Antibody variants against a RidA family protein

The antibody Fv covered a largely helical surface of its target, a RidA family protein, where a stretch near the amino terminus lay beside a later segment of helices and a short loop. The patch mixed aromatic and aliphatic side chains with acidic ones.

Target sequence: MTLERTAVNPVAWSQELGFNQGELVSGETRTLYISGQTAMSAEGRPEHDGDIAAQLALSLDNVEGVLAAAGMSLGNLVRLNVYTTDVDALFPHYGVLAARLAAAAVAPTTTMLQVTRLAVPGQLVELEATAVA

Starting Fv: VH: QVQLVQSGAEVKKPGASVKVSCKAFGYTFTIYFIHWVRQAPGQGLEWVGWINADNGITRYAQKFQGRVTMTRDTSISTAYMELSRLRSDDTAVYYCARSYLGIFSYFDSWGQGTMVTVSS VL: DIQMTQSPSSVSASVGDRVTIACQASQYIGKMLNWYQQRPGKAPQLLIYAADSLESGVPSRFSGSGSGTDFTLTINSLQPEDFATYYCQQGDWSLPTFGGGTKLEIK

Predicted structure:
Amino acid sequence: MTLERTAVNPVAWSQELGFNQGELVSGETRTLYISGQTAMSAEGRPEHDGDIAAQLALSLDNVEGVLAAAGMSLGNLVRLNVYTTDVDALFPHYGVLAARLAAAAVAPTTTMLQVTRLAVPGQLVELEATAVA
Amino acid sequence: QVQLVQSGAEVKKPGASVKVSCKAFGYTFTIYFIHWVRQAPGQGLEWVGWINADNGITRYAQKFQGRVTMTRDTSISTAYMELSRLRSDDTAVYYCARSYLGIFSYFDSWGQGTMVTVSS
Amino acid sequence: DIQMTQSPSSVSASVGDRVTIACQASQYIGKMLNWYQQRPGKAPQLLIYAADSLESGVPSRFSGSGSGTDFTLTINSLQPEDFATYYCQQGDWSLPTFGGGTKLEIK
């Protein structure tokens, strides 16, 4: 079996934001479901209280950590969910996320939503992801 | 040190074209967009357009559509803006600036500016 | 297109003064508002992004506030190097647009 990933973009505007409208996957042999990642240290301590940009960066580092443990990288991402308590505060920093994904040559399908709060007090952003190989 | 270095001043006649260069130093050129912003003498800032340095996709302000072409050469980390069919009201300083994106953008580094003078 | 209206267009002030500059967007832009300083003959420099986030290396006497459509840049204890023109710029879903600028002059 051969992994095939086809970007599905009946419209192009999402590519300016670093994501595809859809992605058709066939021939995958491994699927990794990644639990929501927040700005937690390796010891399970919340970090960067009040700093949504630093929390976003560490959350993505933690997604990478799970990928690496499974023998994968950001290039294997097909799906990304971004949950935040404050979309207006997060959006100005979205470009940093997009740049890291672009450096990995990946544009996963992406949803960003505002929620009332995240489970860990003080956490402002949470990333949930799915990868294939 | 992040730095954008632009080509020198140009004097052109109406109807001519001008091509301004913007060479990037101190960062990975292909990760960022390059925007072009102009400023006529004594006036404010006016956005002209952007190019995605990675894939070369462009977007232009409606005012410049059909007269501006933005390109880049990733081998030398350089972006270009060419403005054709110049008019006297195109006289301005042309800046390049970088951002992570084409929209949701802020310009954290700017070139020194290139004065383009259009006169008969 | 989102129109950005700055006020005042100019202000005269003395070293040590507190100055505020206002910027209004023609529609909701959340916190997608940036501030630049341009000294005479120089390129603009980013001061504040995301309405209230201070760019690295910018003195703490600069601060930004606001959300939605109304934004303010504040300079506390004005210094000689702060006499410049200040621009706001929206970075929302639409293409970037700038305010008309506010020239800060020494009294």
């Amino acid at each position: 079996m051969t992994l095939e990933r086809t970007a599905v973009n009946p419209v192009a505007w999402s590519q300016e934001l670093g994501f595809n409208q859809g992605e058709l996957v066939s021939g995958e042999t491994r699927t990794l479901y990644i639990s929501g990642q927040t700005a937690m240290s390796a010891e399970g301590r919340p970090e960067h209280d009040g700093d949504i940009a630093a929390q976003l960066a560490l959350s993505l580092d933690n997604v990478e950590g799970v990928l690496a443990a499974a023998g994968m990288s950001l290039g294997n991402l097909v799906r990304l969910n971004v949950y935040t308590t404050d979309v207006d505060a997060l959006f100005p920093h979205y470009g940093v996320l997009a740049a890291r994904l672009a450096a990995a040559a990946v544009a996963p399908t992406t949803t960003m939503l505002q929620v009332t709060r995240l489970a860990v007090p003080g956490q402002l952003v949470e990333l949930e992801a799915t990868a294939v190989a | 040190q992040v730095q954008l270095v632009q080509s020198g001043a140009e004097v052109k006649k109406p109807g001519a074209s001008v091509k301004v260069s913007c060479k990037a130093f101190g960062y990975t050129f292909t990760i960022y967009f390059i925007h072009w912003v102009r400023q006529a003498p004594g006036q404010g800032l006016e956005w002209v357009g952007w190019i995605n340095a990675d894939n070369g996709i462009t977007r232009y302000a409606q005012k410049f559509q059909g007269r501006v072409t933005m390109t880049r050469d990733t081998s030398i980390s350089t972006a270009y803006m060419e403005l054709s069919r110049l008019r006297s009201d195109d006289t301005a300083v042309y800046y390049c600036a970088r951002s992570y994106l084409g929209i949701f953008s802020y310009f954290d580094s700017w070139g020194q500016g290139t004065m383009v003078t259009v006169s008969s | 297109d989102i129109q950005m209206t700055q006020s005042p267009s100019s202000v005269s002030a003395s070293v040590g003064d507190r100055v505020t500059i206002a910027c209004q967007a023609s529609q909701y832009i959340g916190k997608m508002l940036n501030w630049y300083q341009q000294r005479p003959g120089k390129a603009p420099q980013l001061l504040i992004y995301a309405a209230d986030s201070l760019e690295s290396g910018v003195p703490s006497r600069f601060s930004g506030s606001g959300s939605g459509t109304d934004f303010t840049l504040t300079i506390n204890s004005l210094q000689p190097e702060d006499f410049a023109t200040y621009y706001c710029q929206q970075g929302d879903w639409s293409l970037p647009t700038f305010g008309g600028g506010t020239k800060l002059e020494i009294k």

Numbering is sequential along each chain; binder residues are marked heavy or light, and all others belong to the target. Every structure and every effect on binding was predicted by computation, and none was measured. Each design was built on the best one so far, the template, and compared with it.

Design 1. With heavy leucine 101 to phenylalanine, light glycine 30 to glutamine and light alanine 50 to arginine, predicted binding was weaker than in the starting template. Heavy Leu101 had rested against Leu17, Tyr94 and Gly95, light Ala50 against Pro92, and light Gly30 had grazed Asp88. All three replacements added bulk and may have crowded the interface, but the variant could not be placed reliably.

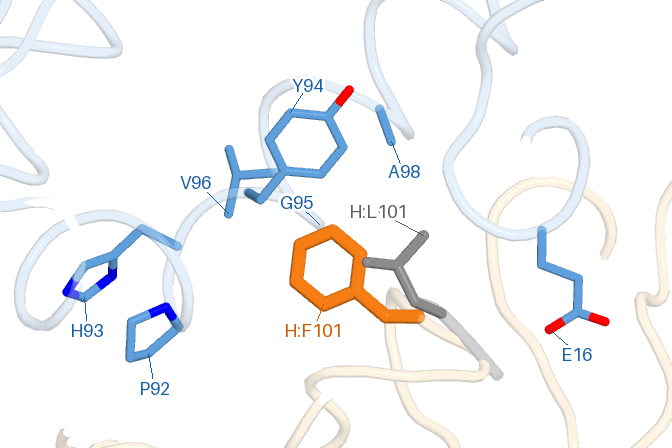
Heavy leucine 101 to phenylalanine, overlaid on the template's pose, with the old side chain gray, the new one orange and target residues, including Tyr94 and Gly95, blue. In every panel, a dashed line is a polar contact in that particular model; the text counts only contacts that most of the models share.

Design 2. Heavy tryptophan 50 to tyrosine, heavy arginine 59 to tyrosine and light tyrosine 28 to aspartate together seemed unfavorable to modelled binding. Heavy Trp50 had lain against Glu16, heavy Arg59 had formed a salt bridge with it, and light Tyr28 had hydrogen-bonded to Asp88. No dependable pose emerged, but removing a positive charge and adding a negative one probably suited these acidic residues poorly.

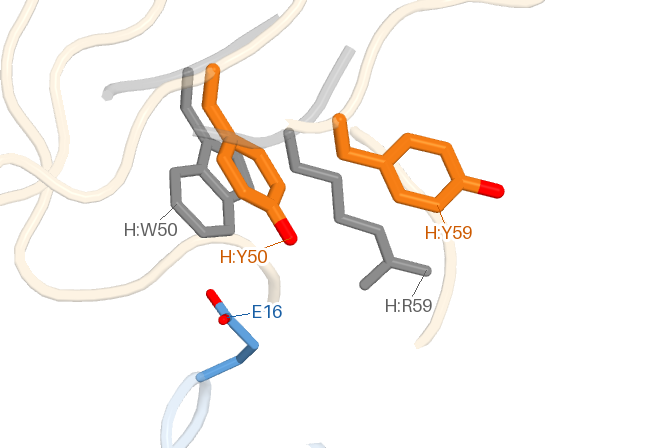
Heavy tryptophan 50 and arginine 59, each to tyrosine, beside target Glu16.

Design 3. Introduced together, heavy isoleucine 31 to valine, light tyrosine 28 to asparagine and light tyrosine 49 to proline lowered the predicted affinity. Heavy Ile31 had touched Ala99 and Ala103, light Tyr28 had engaged Asp88, and light Tyr49 had met His93. The new contacts were uncertain. Smaller side chains may have covered less surface, and proline may have strained the light framework.

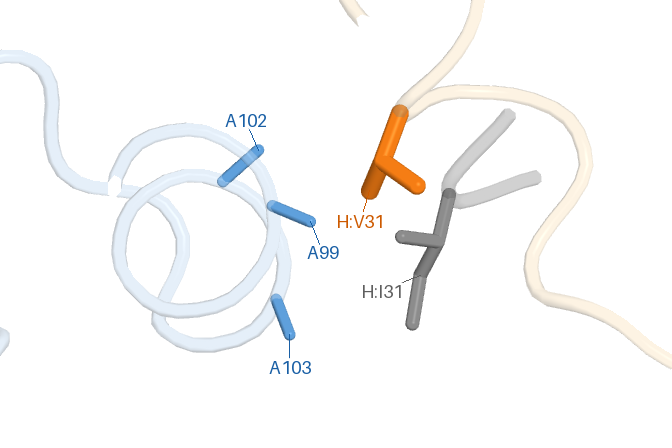
Heavy isoleucine 31 to valine, with target Ala99, Ala102 and Ala103.

Design 4. In the variant combining heavy isoleucine 31 to aspartate, heavy aspartate 54 to asparagine and heavy isoleucine 103 to phenylalanine, computed binding was far stronger. In CDR-H3, heavy Ile103 had reached only Leu17, whereas the phenylalanine also met Phe19, Phe91 and Tyr94. Heavy Asp31 kept Ala99 but lost Ala103, and heavy Asn54 brushed Ala102, where the aspartate had made no steady contact. The pose shifted: heavy Phe33 reached Leu17, and heavy Asn52 and Asn55 bonded to the backbone of Glu16 and Gln15, respectively, while the bond from light Tyr28 to Asp88 was among the losses. A ring settling among aromatic neighbors was a plausible cause, although no replacement was tested alone. This design became the template.

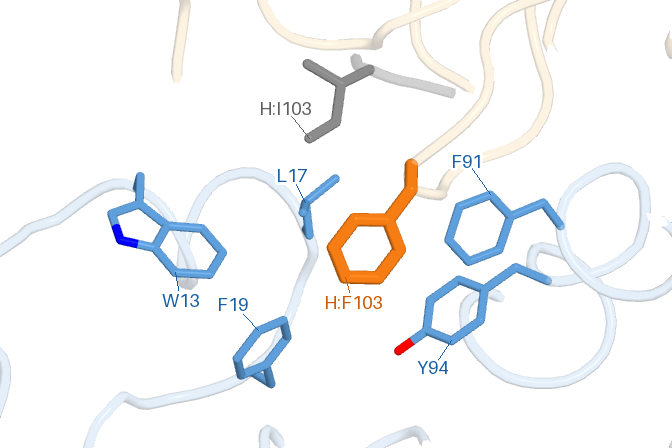
Heavy isoleucine 103 to phenylalanine among target Leu17, Phe19, Phe91 and Tyr94, with the earlier binder overlaid on the variant's pose.

Design 5. Heavy aspartate 31 to glutamate, heavy glycine 102 to asparagine and light tyrosine 49 to phenylalanine appeared highly unfavorable to predicted binding. Heavy Glu31 and light Phe49 retained their predecessors' contacts with Ala99 and Pro92. Heavy Gly102 had only skimmed Leu17 and Tyr94; the asparagine bonded to the Phe91 backbone and leaned on Tyr94. However, heavy Leu101 lost its backbone hydrogen bond with Gly95, and heavy Phe103 exchanged Tyr94 for Trp13, suggesting that the added side chain had unsettled its neighbors.

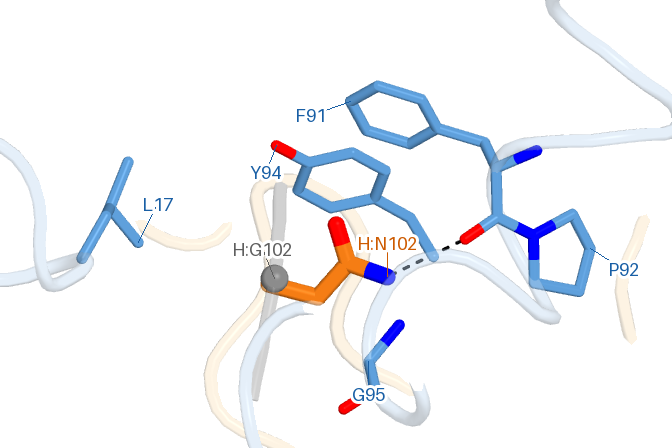
Heavy glycine 102 to asparagine, with target Phe91, Tyr94 and Gly95.

Design 6. Heavy phenylalanine 103 to lysine and light glycine 30 to arginine gave a much lower expected affinity. The ring had occupied the hydrophobic cluster around Leu17 and Phe91, while the glycine had scarcely reached Asp88. Burying a charge in that cluster would probably be costly, though there was no trustworthy pose to confirm it.

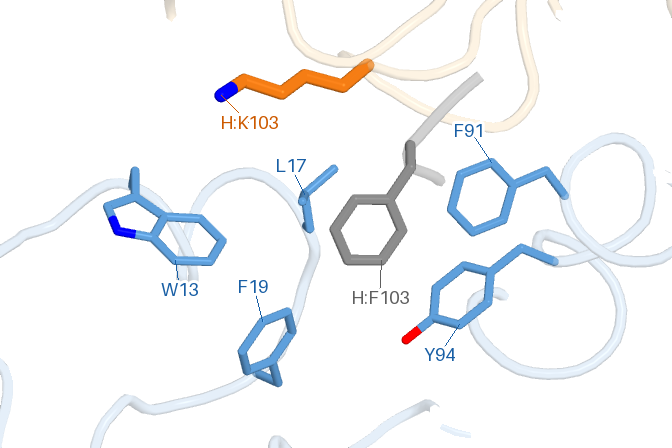
Heavy phenylalanine 103 to lysine, overlaid on the template's pose, with target Leu17, Phe91 and Tyr94.

Design 7. With heavy tyrosine 100 to phenylalanine, heavy phenylalanine 103 to valine and heavy tyrosine 106 to arginine, modelled binding was far weaker. Heavy Tyr100 had covered Gly95 and Val96, and heavy Tyr106 had both pressed on Pro92 and bonded to its backbone. The variant's placement was unresolved. Valine was presumably too short to span the cluster as heavy Phe103 had, but any of these CDR-H3 replacements could have contributed.

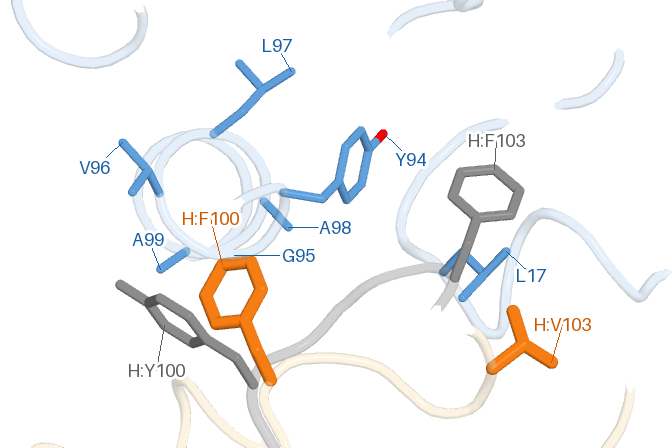
Heavy phenylalanine 103 to valine and heavy tyrosine 100 to phenylalanine, overlaid on the template's pose, with target Leu17, Tyr94, Gly95 and Val96.

Design 8. Heavy phenylalanine 103 to leucine with light tryptophan 93 to phenylalanine looked very unfavorable to computed binding. Light Trp93, in CDR-L3, had contacted Trp13 and Leu17 and hydrogen-bonded to Glu16, a bond that a phenyl ring cannot donate. Leucine, meanwhile, offered the aromatic cluster no ring. Preserving hydrophobicity was apparently insufficient, although the new contacts could not be established.

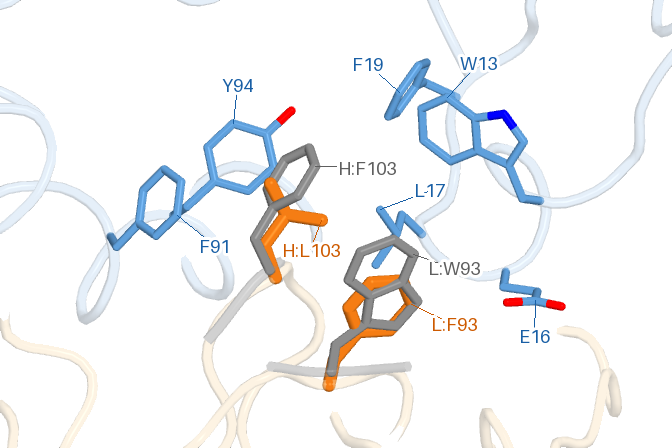
Heavy phenylalanine 103 to leucine and light tryptophan 93 to phenylalanine, with target Trp13, Glu16, Leu17 and Phe91.

Design 9. Introduced alone, heavy asparagine 52 to serine sharply reduced the predicted affinity. This CDR-H2 asparagine had hydrogen-bonded to the Glu16 backbone. The variant had no convincing pose, but the shorter serine may have failed to reach a backbone anchor on which this template depended.

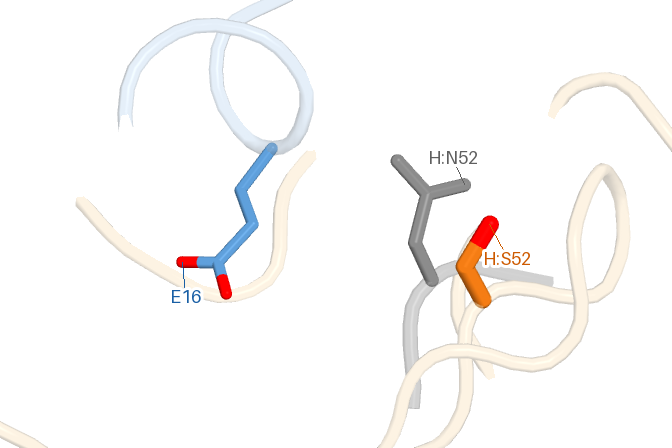
Heavy asparagine 52 to serine beside target Glu16.

Design 10. In the variant with heavy phenylalanine 33 to arginine and light tryptophan 93 to tyrosine, predicted binding was stronger. Heavy Phe33, in CDR-H1, had rested on Leu17; the arginine instead bonded to the Glu16 backbone. Light Tyr93 gave up Trp13, kept Leu17 and the hydrogen bond to Glu16, and also lay against that glutamate. Heavy Leu101 gained Ala98, while heavy Asn52 and Asn55 lost their backbone bonds and heavy Ile57 lost Glu16. The arginine may have taken over the anchoring role of heavy Asn52, although the two replacements could not be judged separately. Both were carried forward.

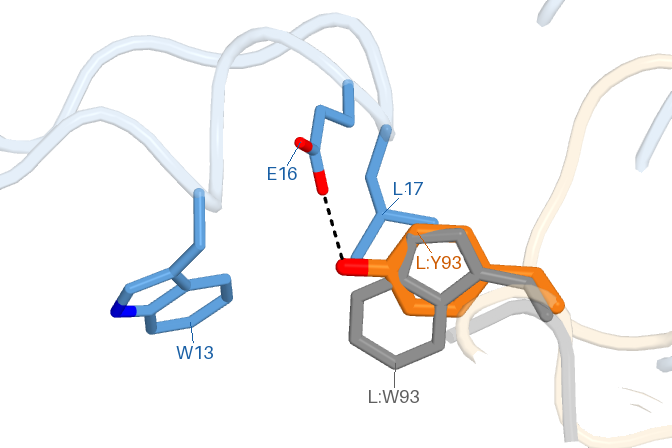
Light tryptophan 93 to tyrosine, with target Trp13, Glu16 and Leu17.

Design 11. Heavy arginine 59 to aspartate, heavy phenylalanine 103 to serine and light lysine 31 to tyrosine seemed strongly detrimental to modelled binding. Heavy Arg59 had paired with Glu16, light Lys31 had lain against Asp88, and heavy Phe103 had touched Leu17, Phe91, Tyr94 and Met112. No reliable arrangement was found; probably both charge complementarity and hydrophobic packing suffered.

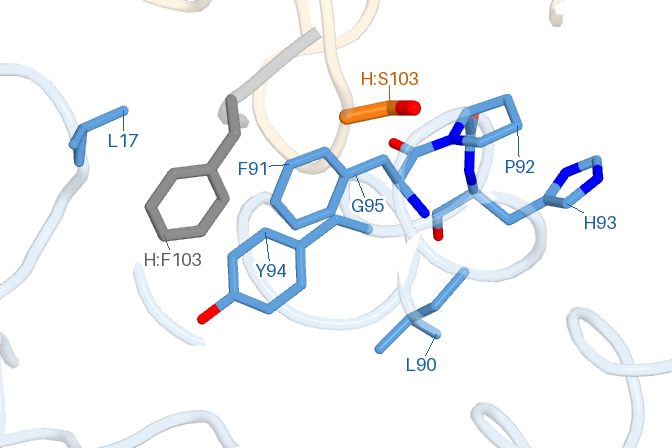
Heavy phenylalanine 103 to serine, overlaid on the template's pose, with target Leu17, Phe91 and Tyr94.

Design 12. On its own, heavy tyrosine 100 to glutamine improved the computed affinity. The tyrosine had simply lain over Gly95 and Val96. Glutamine fitted against Pro92 and Gly95 and hydrogen-bonded to the backbone of Phe91, Tyr94 and Gly95. Glycine leaves the main chain accessible, so a slender, flexible side chain with a polar tip plausibly fitted better than a broad ring. This design became the template.

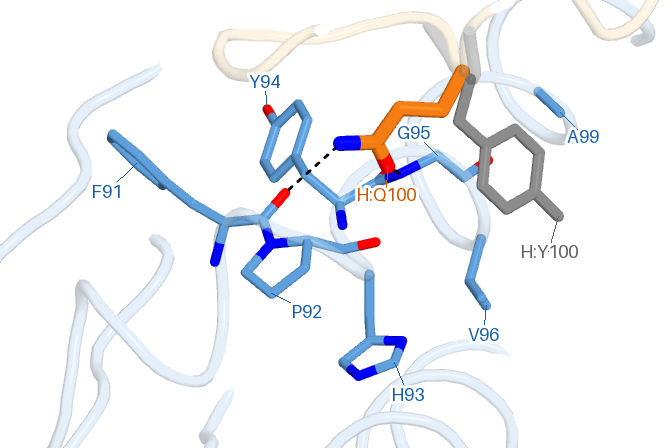
Heavy tyrosine 100 to glutamine, with target Phe91, Pro92, Tyr94 and Gly95.

Design 13. With heavy threonine 58 to histidine, heavy glutamine 100 to methionine and light methionine 32 to lysine, predicted binding was about as strong as in the template. Heavy position 58 still only grazed Glu16, and light position 32 still met Phe91. Heavy Met100 kept Gly95 but lost Pro92 and the hydrogen bonds. Perhaps an unbranched, flexible shape mattered as much as those bonds, or the other replacements compensated. The template was retained.

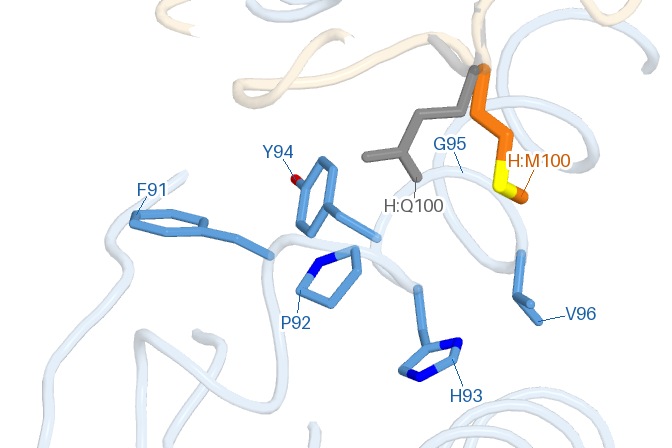
Heavy glutamine 100 to methionine beside target Phe91 through Val96.

Design 14. Heavy isoleucine 57 to tyrosine with heavy glutamine 100 to leucine appeared very unfavorable to predicted binding. Heavy Tyr57 kept the contacts with Gln15 and Glu16 and added a hydrogen bond to Gln15, while heavy Leu100 retained only Gly95. Elsewhere, heavy Asn54 left Ala102, heavy Leu101 left Ala98, and light Tyr93 lost its bond to Glu16. Since methionine had also lacked glutamine's backbone bonds, leucine's branching or the larger ring at heavy position 57 may have disturbed the fit.

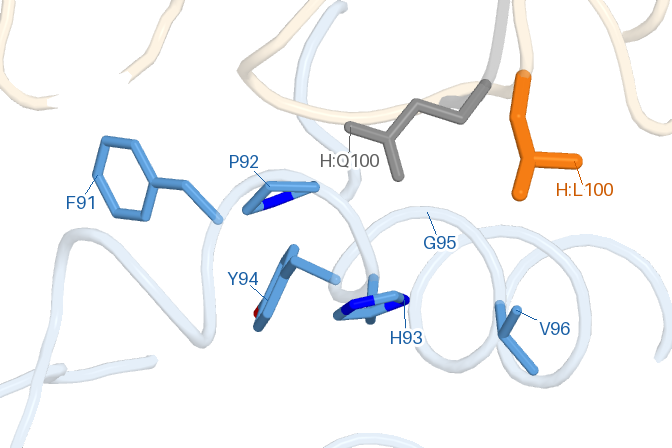
Heavy glutamine 100 to leucine beside target Phe91 through Val96.

Design 12 was the best overall, with a confidently modelled interface and far stronger predicted binding than the start. It carried heavy Asp31, Arg33, Asn54, Gln100 and Phe103, together with light Tyr93.

Final Fv: VH: QVQLVQSGAEVKKPGASVKVSCKAFGYTFTDYRIHWVRQAPGQGLEWVGWINANNGITRYAQKFQGRVTMTRDTSISTAYMELSRLRSDDTAVYYCARSQLGFFSYFDSWGQGTMVTVSS VL: DIQMTQSPSSVSASVGDRVTIACQASQYIGKMLNWYQQRPGKAPQLLIYAADSLESGVPSRFSGSGSGTDFTLTINSLQPEDFATYYCQQGDYSLPTFGGGTKLEIK

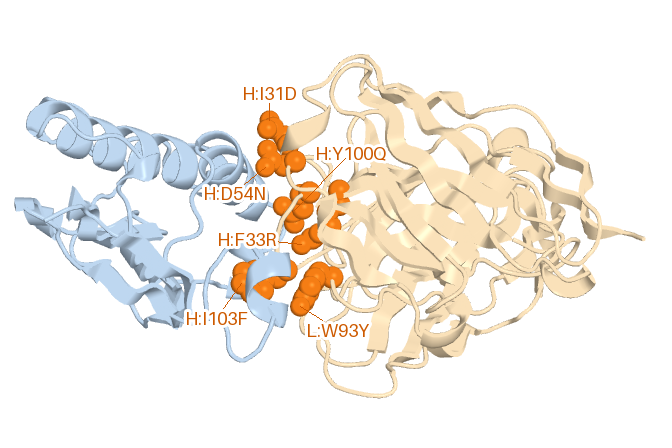
The whole final complex, with the target pale blue, the binder pale orange and side chains that differ from the start as orange spheres.

The predictions favored phenylalanine at heavy 103 against Leu17, Phe91 and Tyr94, and a slender side chain at heavy 100, where glutamine was the only improvement tested alone. Around Glu16 they favored positive charge and hydrogen-bond donors, supplied by heavy Arg33, heavy Arg59 and light Tyr93, with heavy Trp50 alongside. Heavy Leu101 held the Gly95 backbone, while heavy Phe104, heavy Tyr106 and light Tyr49 gave Pro92 aromatic cover. Mostly through combined replacements, the predictions argued against small or charged residues at heavy 103, added bulk at heavy 101 or 102, acidic residues facing Glu16 or Asp88, and removing a donor to Glu16 without supplying another.